# A helical minibinder against a Shewanella isochorismatase family protein

The starting design was a 71-residue minibinder that laid two helices against an isochorismatase family protein from Shewanella fidelis. All structures and binding outcomes here were predicted by a model, and none was measured in an assay.

Target sequence: MLKPEQCVLLVVDVQGQLAQVVQQSQQLHKKLITLIKGVQLFDIPVICLEQLPDKLGATSVEVAQSIEQFNPINKHHFSGWQAEALQQQLSALGRKHIILAGIETHVCVYQTCRQLLDNGFQPHLVTDAVSSRELANKLSGIEMMLYFGAIQTNVETLLFELQQDAQGDRFKALLTLIK

Starting binder: HAEEDAQDEAISRAFDRQFRSLDRQWREVKRAGGGSPAGKARAEELAEEYEALRAEYNDFLEDRDRRRARR

The binder's first helix ran past target Gln17, Gln20 and Val21 toward Ala58 and Val61. Its second helix faced target Gln20, Ser25, Gln26, His29 and Glu62. Every mutation below was made in the binder, on the running best.

## Polar contacts on both helices

In p.Asp16Ser/p.Asp23Glu/p.Ala43Thr/p.Arg54Lys, both original aspartates had hydrogen-bonded to target Gln17, and Ala43 had grazed target Val61 and Gln65. Arg54 had hydrogen-bonded to target Gln20 and Gln26 and formed a salt bridge with Glu62. The combination seemed to hurt predicted binding badly. The model could not place the binder reliably, and no single mutation could be blamed.

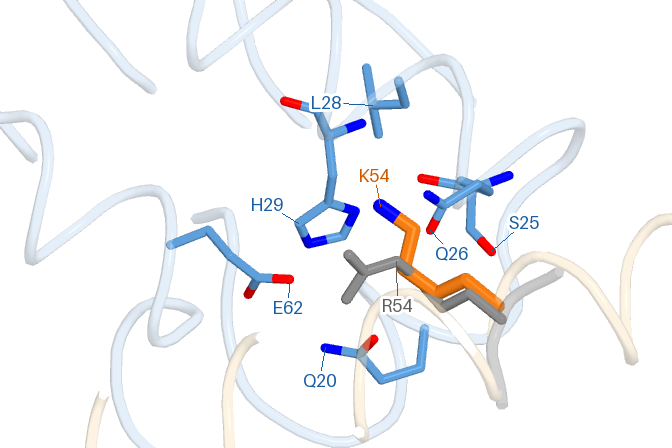
p.Arg54Lys overlaid on the earlier pose, with the old side chain gray, the new one orange, and target residues including Gln20, Gln26 and Glu62 blue. Each close-up shows one of several predicted models, with close polar atoms joined by dashes; the text follows the consensus of the predictions, so the two can differ.

The variant p.Gln7Arg changed a residue with no steady target contact. Predicted binding was preserved. Arg7 also stayed off the target, which probably explained the indifference, although binder Arg27 gained a hydrogen bond to the backbone of target Asp54. The starting design remained the running best.

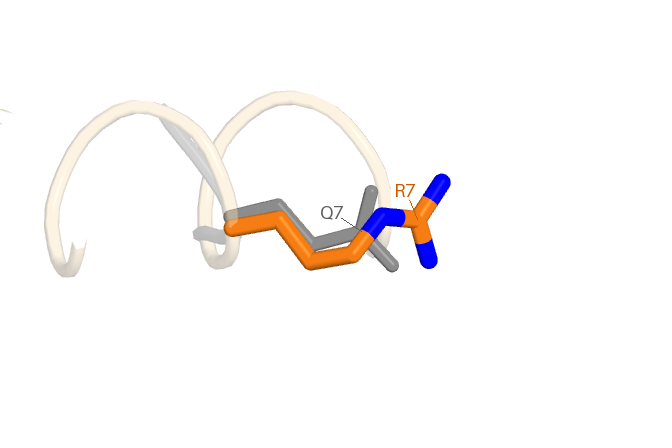
p.Gln7Arg, with no target residue near enough to be drawn.

When p.Ala55His replaced an alanine that only brushed target Gln26, binding was predicted to strengthen. His55 packed against Gln26, plausibly because its ring reached farther than a methyl group, while binder Asn58 lost its hydrogen bond to the backbone of target Ser25. This became the running best.

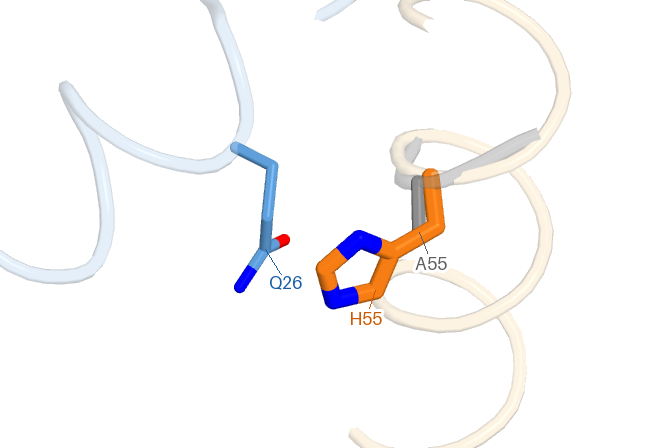
p.Ala55His beside target Gln26.

## The surface around target Gln20

The variant p.Phe19Tyr/p.Arg20His/p.Ala47Thr/p.Tyr50Leu altered Phe19, which had rested on target Gln20 and Val21, and Arg20, which had hydrogen-bonded to target Gln17. Ala47 had lain against target Glu62, and Tyr50 against Gln20 and Val61. Predicted affinity was far lower than for the running best. No dependable pose emerged; disturbing both aromatic residues beside target Gln20 was one possible cause.

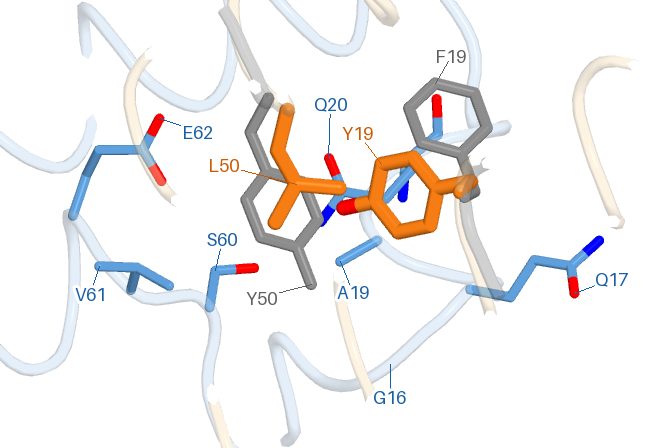
p.Phe19Tyr and p.Tyr50Leu overlaid on the earlier pose, near target Gln17, Gln20 and Val61.

Phe19 and Arg20 changed again in p.Phe19Ser/p.Arg20Lys/p.Lys30Arg/p.Arg54Phe, along with Lys30, which had leaned on target Ala58, and Arg54, the partner of target Gln20, Gln26 and Glu62. Predicted affinity fell steeply, and the binder's position became uncertain. Serine offered little packing surface and phenylalanine no side-chain hydrogen bonds, but their effects could not be separated from the rest.

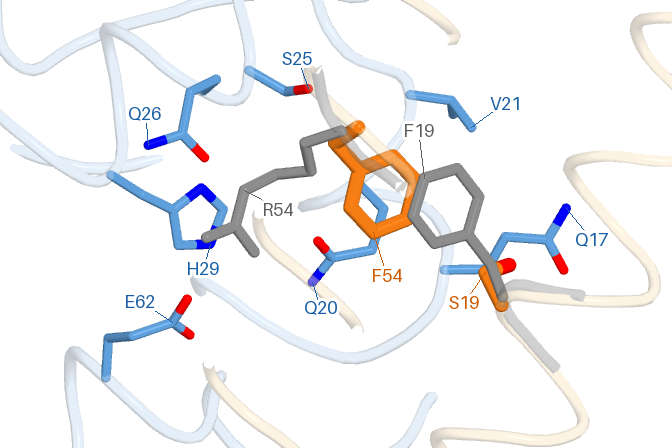
p.Arg54Phe and p.Phe19Ser overlaid on the earlier pose, near target Gln20, Val21, Gln26 and Glu62.

Alone, p.Arg54Glu reversed the charge of the side chain paired with target Glu62. I'd call it a heavy loser for predicted binding. No trustworthy pose remained. Glutamate presumably repelled Glu62 and could not donate arginine's hydrogen bonds to the target glutamines.

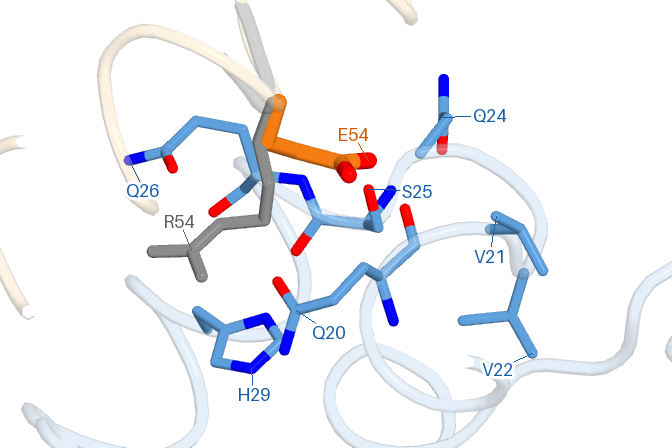
p.Arg54Glu overlaid on the earlier pose, near target Gln20, Gln26 and His29.

## The flanks near target Val61 and Gln26

In p.Asp23Thr/p.Leu46Ile/p.Glu51Ala/p.His55Ala, Asp23 had packed against target Gly16, and Leu46 had skimmed Val61. Glu51 had lightly touched target Gln26 and Glu62, and His55 had packed against Gln26. The set seemed to help predicted binding and became the running best.

Thr23, Ile46 and Ala55 made only glancing contacts, but the backbone of Ala51 hydrogen-bonded to target Gln26. Binder Trp26 gained packing against target Ala64 and Gln65, with a hydrogen bond to the latter. Binder Asp16 and Arg20 lost their hydrogen bonds to target Gln17, and Phe19 left Val21. Removing a negative charge near target Glu62 may have helped the binder settle, though no mutation was isolated. Evidently His55 was dispensable in this setting.

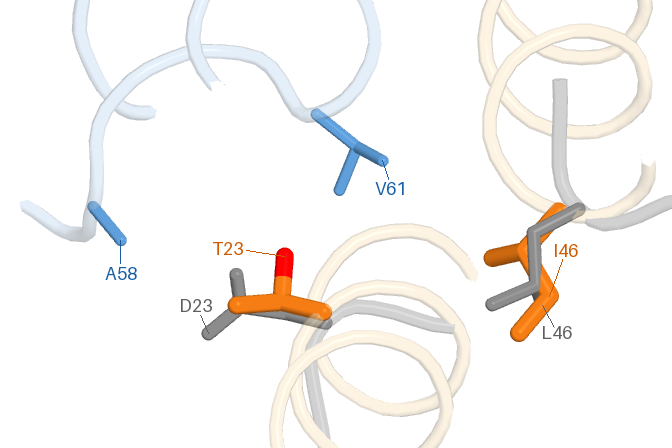
p.Asp23Thr and p.Leu46Ile near target Ala58 and Val61, with the old binder overlaid on the new pose.

In p.Ala14His/p.Pro37Ala/p.Ala43Leu/p.Asn58Gln, the first two positions had lacked steady contacts, Ala43 had grazed target Gln65, and Asn58 had hydrogen-bonded to target Ser25. Predicted binding was diminished. His14 and Ala37 stayed clear, Leu43 still only grazed Gln65, and Gln58 bonded to the backbone of target Gln20 instead. Binder Ala51 lost its bond to target Gln26, and Arg54 its bonds to Gln20 and His29. The longer amide may have disturbed this network, but it was not tested alone.

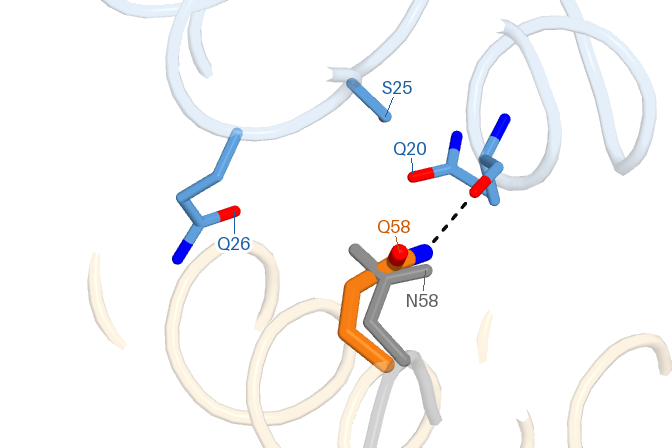
p.Asn58Gln among target Gln20, Ser25 and Gln26.

The variant p.Leu22Phe/p.Arg27Ser/p.Glu44Lys/p.Arg54Leu replaced residues that had brushed target Val61, Ala58 and Gln65, respectively, plus Arg54, by then bonded to target Gln20, Gln26, His29 and Glu62. Binding was predicted to weaken greatly. The model found no convincing arrangement, and the loss of arginine's polar contacts was the likeliest reason.

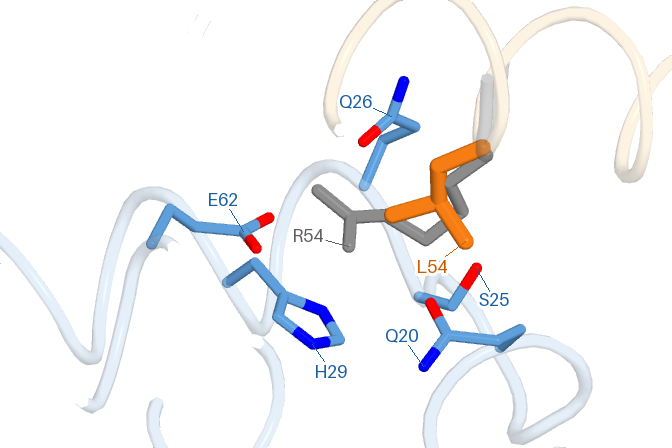
p.Arg54Leu overlaid on the earlier pose, near target Gln20, Gln26, His29 and Glu62.

## The target-facing side of the second helix

The single mutation p.Tyr50Leu removed a tyrosine that had hydrogen-bonded to target Gln20 and packed against Ser60 and Val61. Predicted affinity was much lower than for the running best. Leu50 kept only Val61. Binder Thr23 and Asn58 gained contacts, but Asp16, Trp26 and Ala51 each lost some. The site apparently needed tyrosine's reach, its hydroxyl, or both.

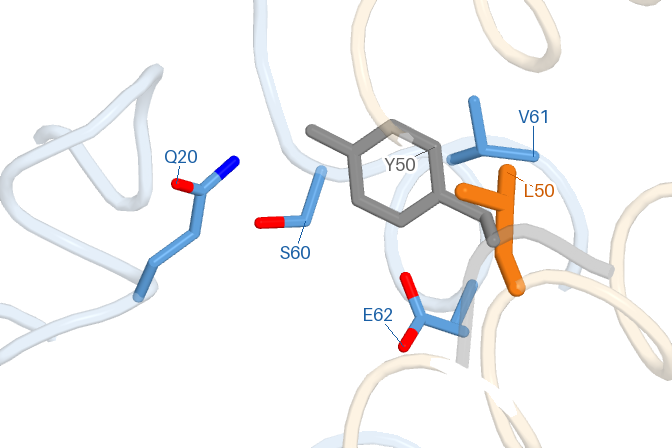
p.Tyr50Leu near target Gln20, Ser60 and Val61.

In p.Arg20Tyr/p.Leu22Ser/p.Arg54Leu/p.Tyr57Phe, Arg20 and Leu22 had made faint contact with target Lys55 and Val61, respectively. Arg54 had held its polar network, and Tyr57 had covered target Gln17, Gln20 and Val21. Predicted affinity dropped sharply, leaving no credible pose. Losing Arg54 could have sufficed, so this said little about phenylalanine at position 57.

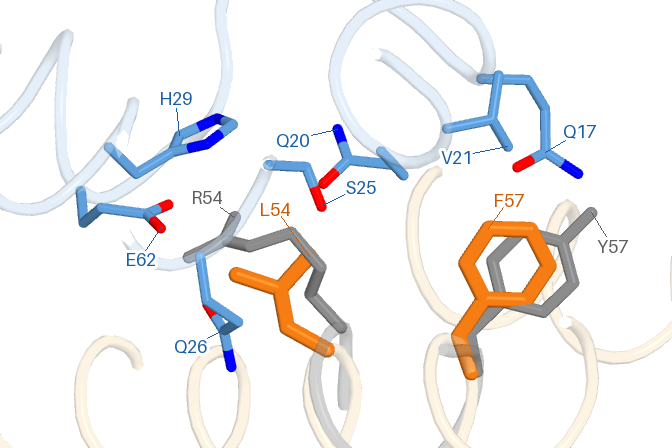
p.Arg54Leu and p.Tyr57Phe overlaid on the earlier pose, near target Gln17, Gln20, Val21 and Glu62.

On its own, p.Tyr57Arg replaced the ring covering target Gln17, Gln20 and Val21. I'd count it a major loser for predicted binding. Arg57 scarcely reached those residues, and binder Tyr50 lost its hydrogen bond to target Gln20. A flexible, charged chain was probably a poor substitute for a flat ring on this partly nonpolar patch.

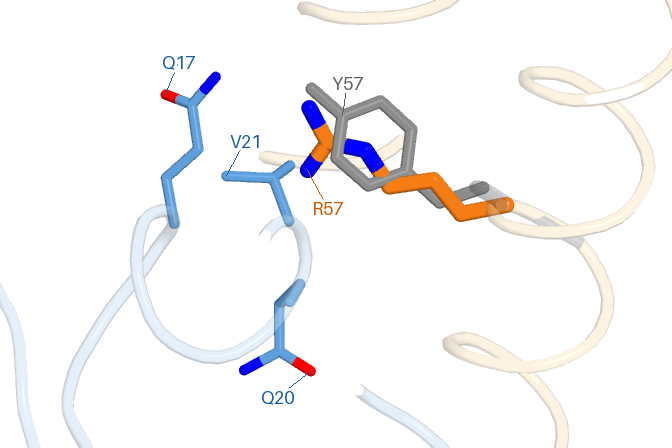
p.Tyr57Arg beside target Gln17, Gln20 and Val21.

The mutation p.Arg54Lys kept the positive charge of the residue linking target Gln20, Gln26, His29 and Glu62. It seemed to hurt predicted binding severely. Lys54 retained Gln20 and the Glu62 salt bridge but lost Ser25, Gln26 and His29. Binder Arg20 and Arg27 found new partners, while Trp26 and Ala47 lost contacts around target Gln65. Charge alone thus appeared insufficient: arginine's broad guanidinium group could serve more partners than lysine's amine.

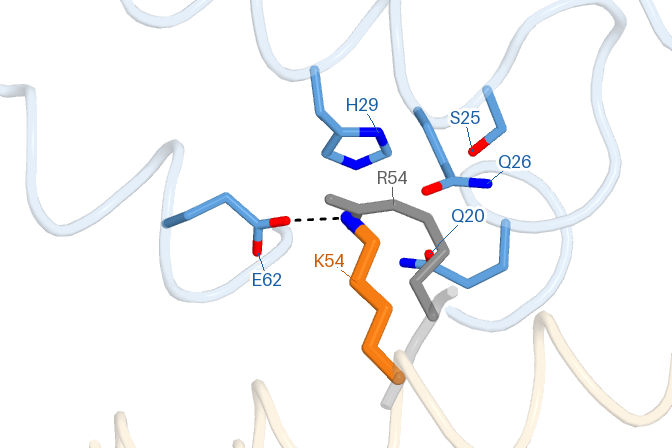
p.Arg54Lys among target Gln20, Ser25, Gln26, His29 and Glu62.

## Target Gln65 and Glu62

The variant p.Ala43Thr enlarged a residue that had just reached target Gln65. Predicted binding was essentially preserved. Thr43 hydrogen-bonded to Gln65, but a bond at the rim may have done little more than replace one to water. The running best was unchanged.

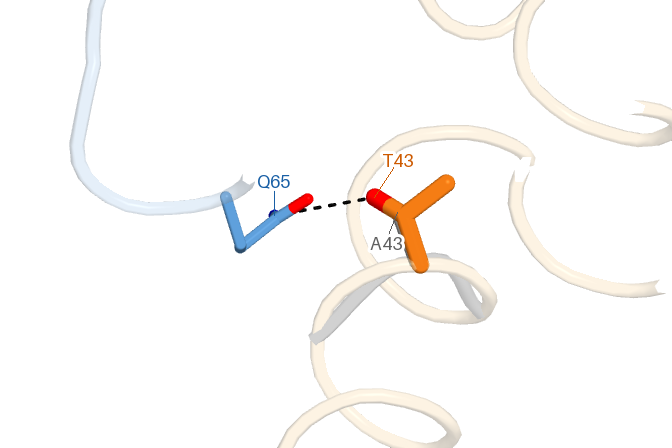
p.Ala43Thr beside target Gln65.

When p.Arg54Glu was applied to this running best, it again removed the partner of target Glu62 and its polar neighbors. Binding was predicted to weaken drastically. As before, no reliable pose was found, consistent with charge repulsion and lost hydrogen bonds.

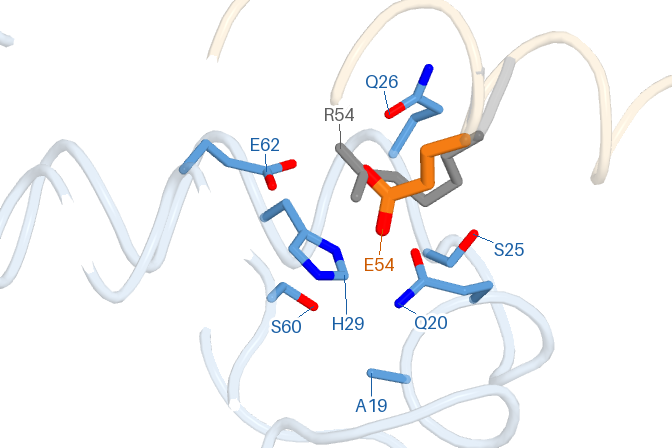
p.Arg54Glu overlaid on the earlier pose, near target Gln20, Gln26, His29 and Glu62.

## What the predictions favored

The best design overall carried p.Asp23Thr/p.Leu46Ile/p.Glu51Ala, with position 55 back to alanine. Its interface was modelled confidently, and it was predicted to bind better than the start.

Best binder: HAEEDAQDEAISRAFDRQFRSLTRQWREVKRAGGGSPAGKARAEEIAEEYAALRAEYNDFLEDRDRRRARR

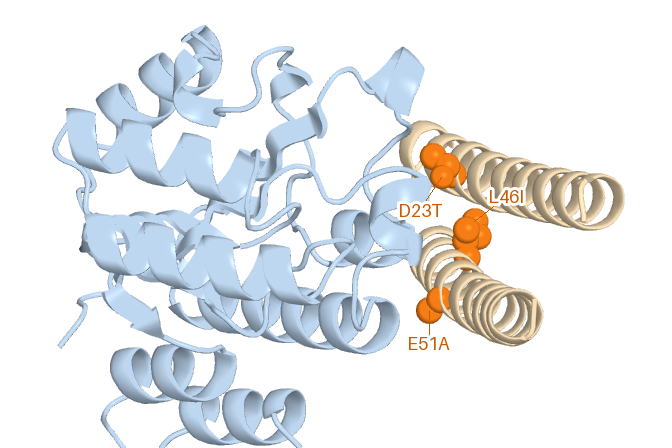
The whole complex, with the target pale blue, the binder pale orange, and side chains that differ from the start as orange spheres.

The predictions favored arginine at binder position 54, joining target Gln20, Gln26, His29 and Glu62. They also favored Tyr50, bonded to target Gln20 and packed on Ser60 and Val61, and Tyr57, spread over target Gln17, Gln20 and Val21. Single mutations supported each of these choices.

With less direct evidence, they favored binder Trp26 against target Val61, Ala64, Gln65 and Phe70, Phe19 against Gln20, a small uncharged residue at position 51 beside Gln26, and Asn58 bonded to Ser25. Arginine at binder position 7 and threonine at 43 made little difference. The changes to avoid, by these predictions, were replacing Arg54, even with lysine, and trading Tyr50 for leucine or Tyr57 for arginine.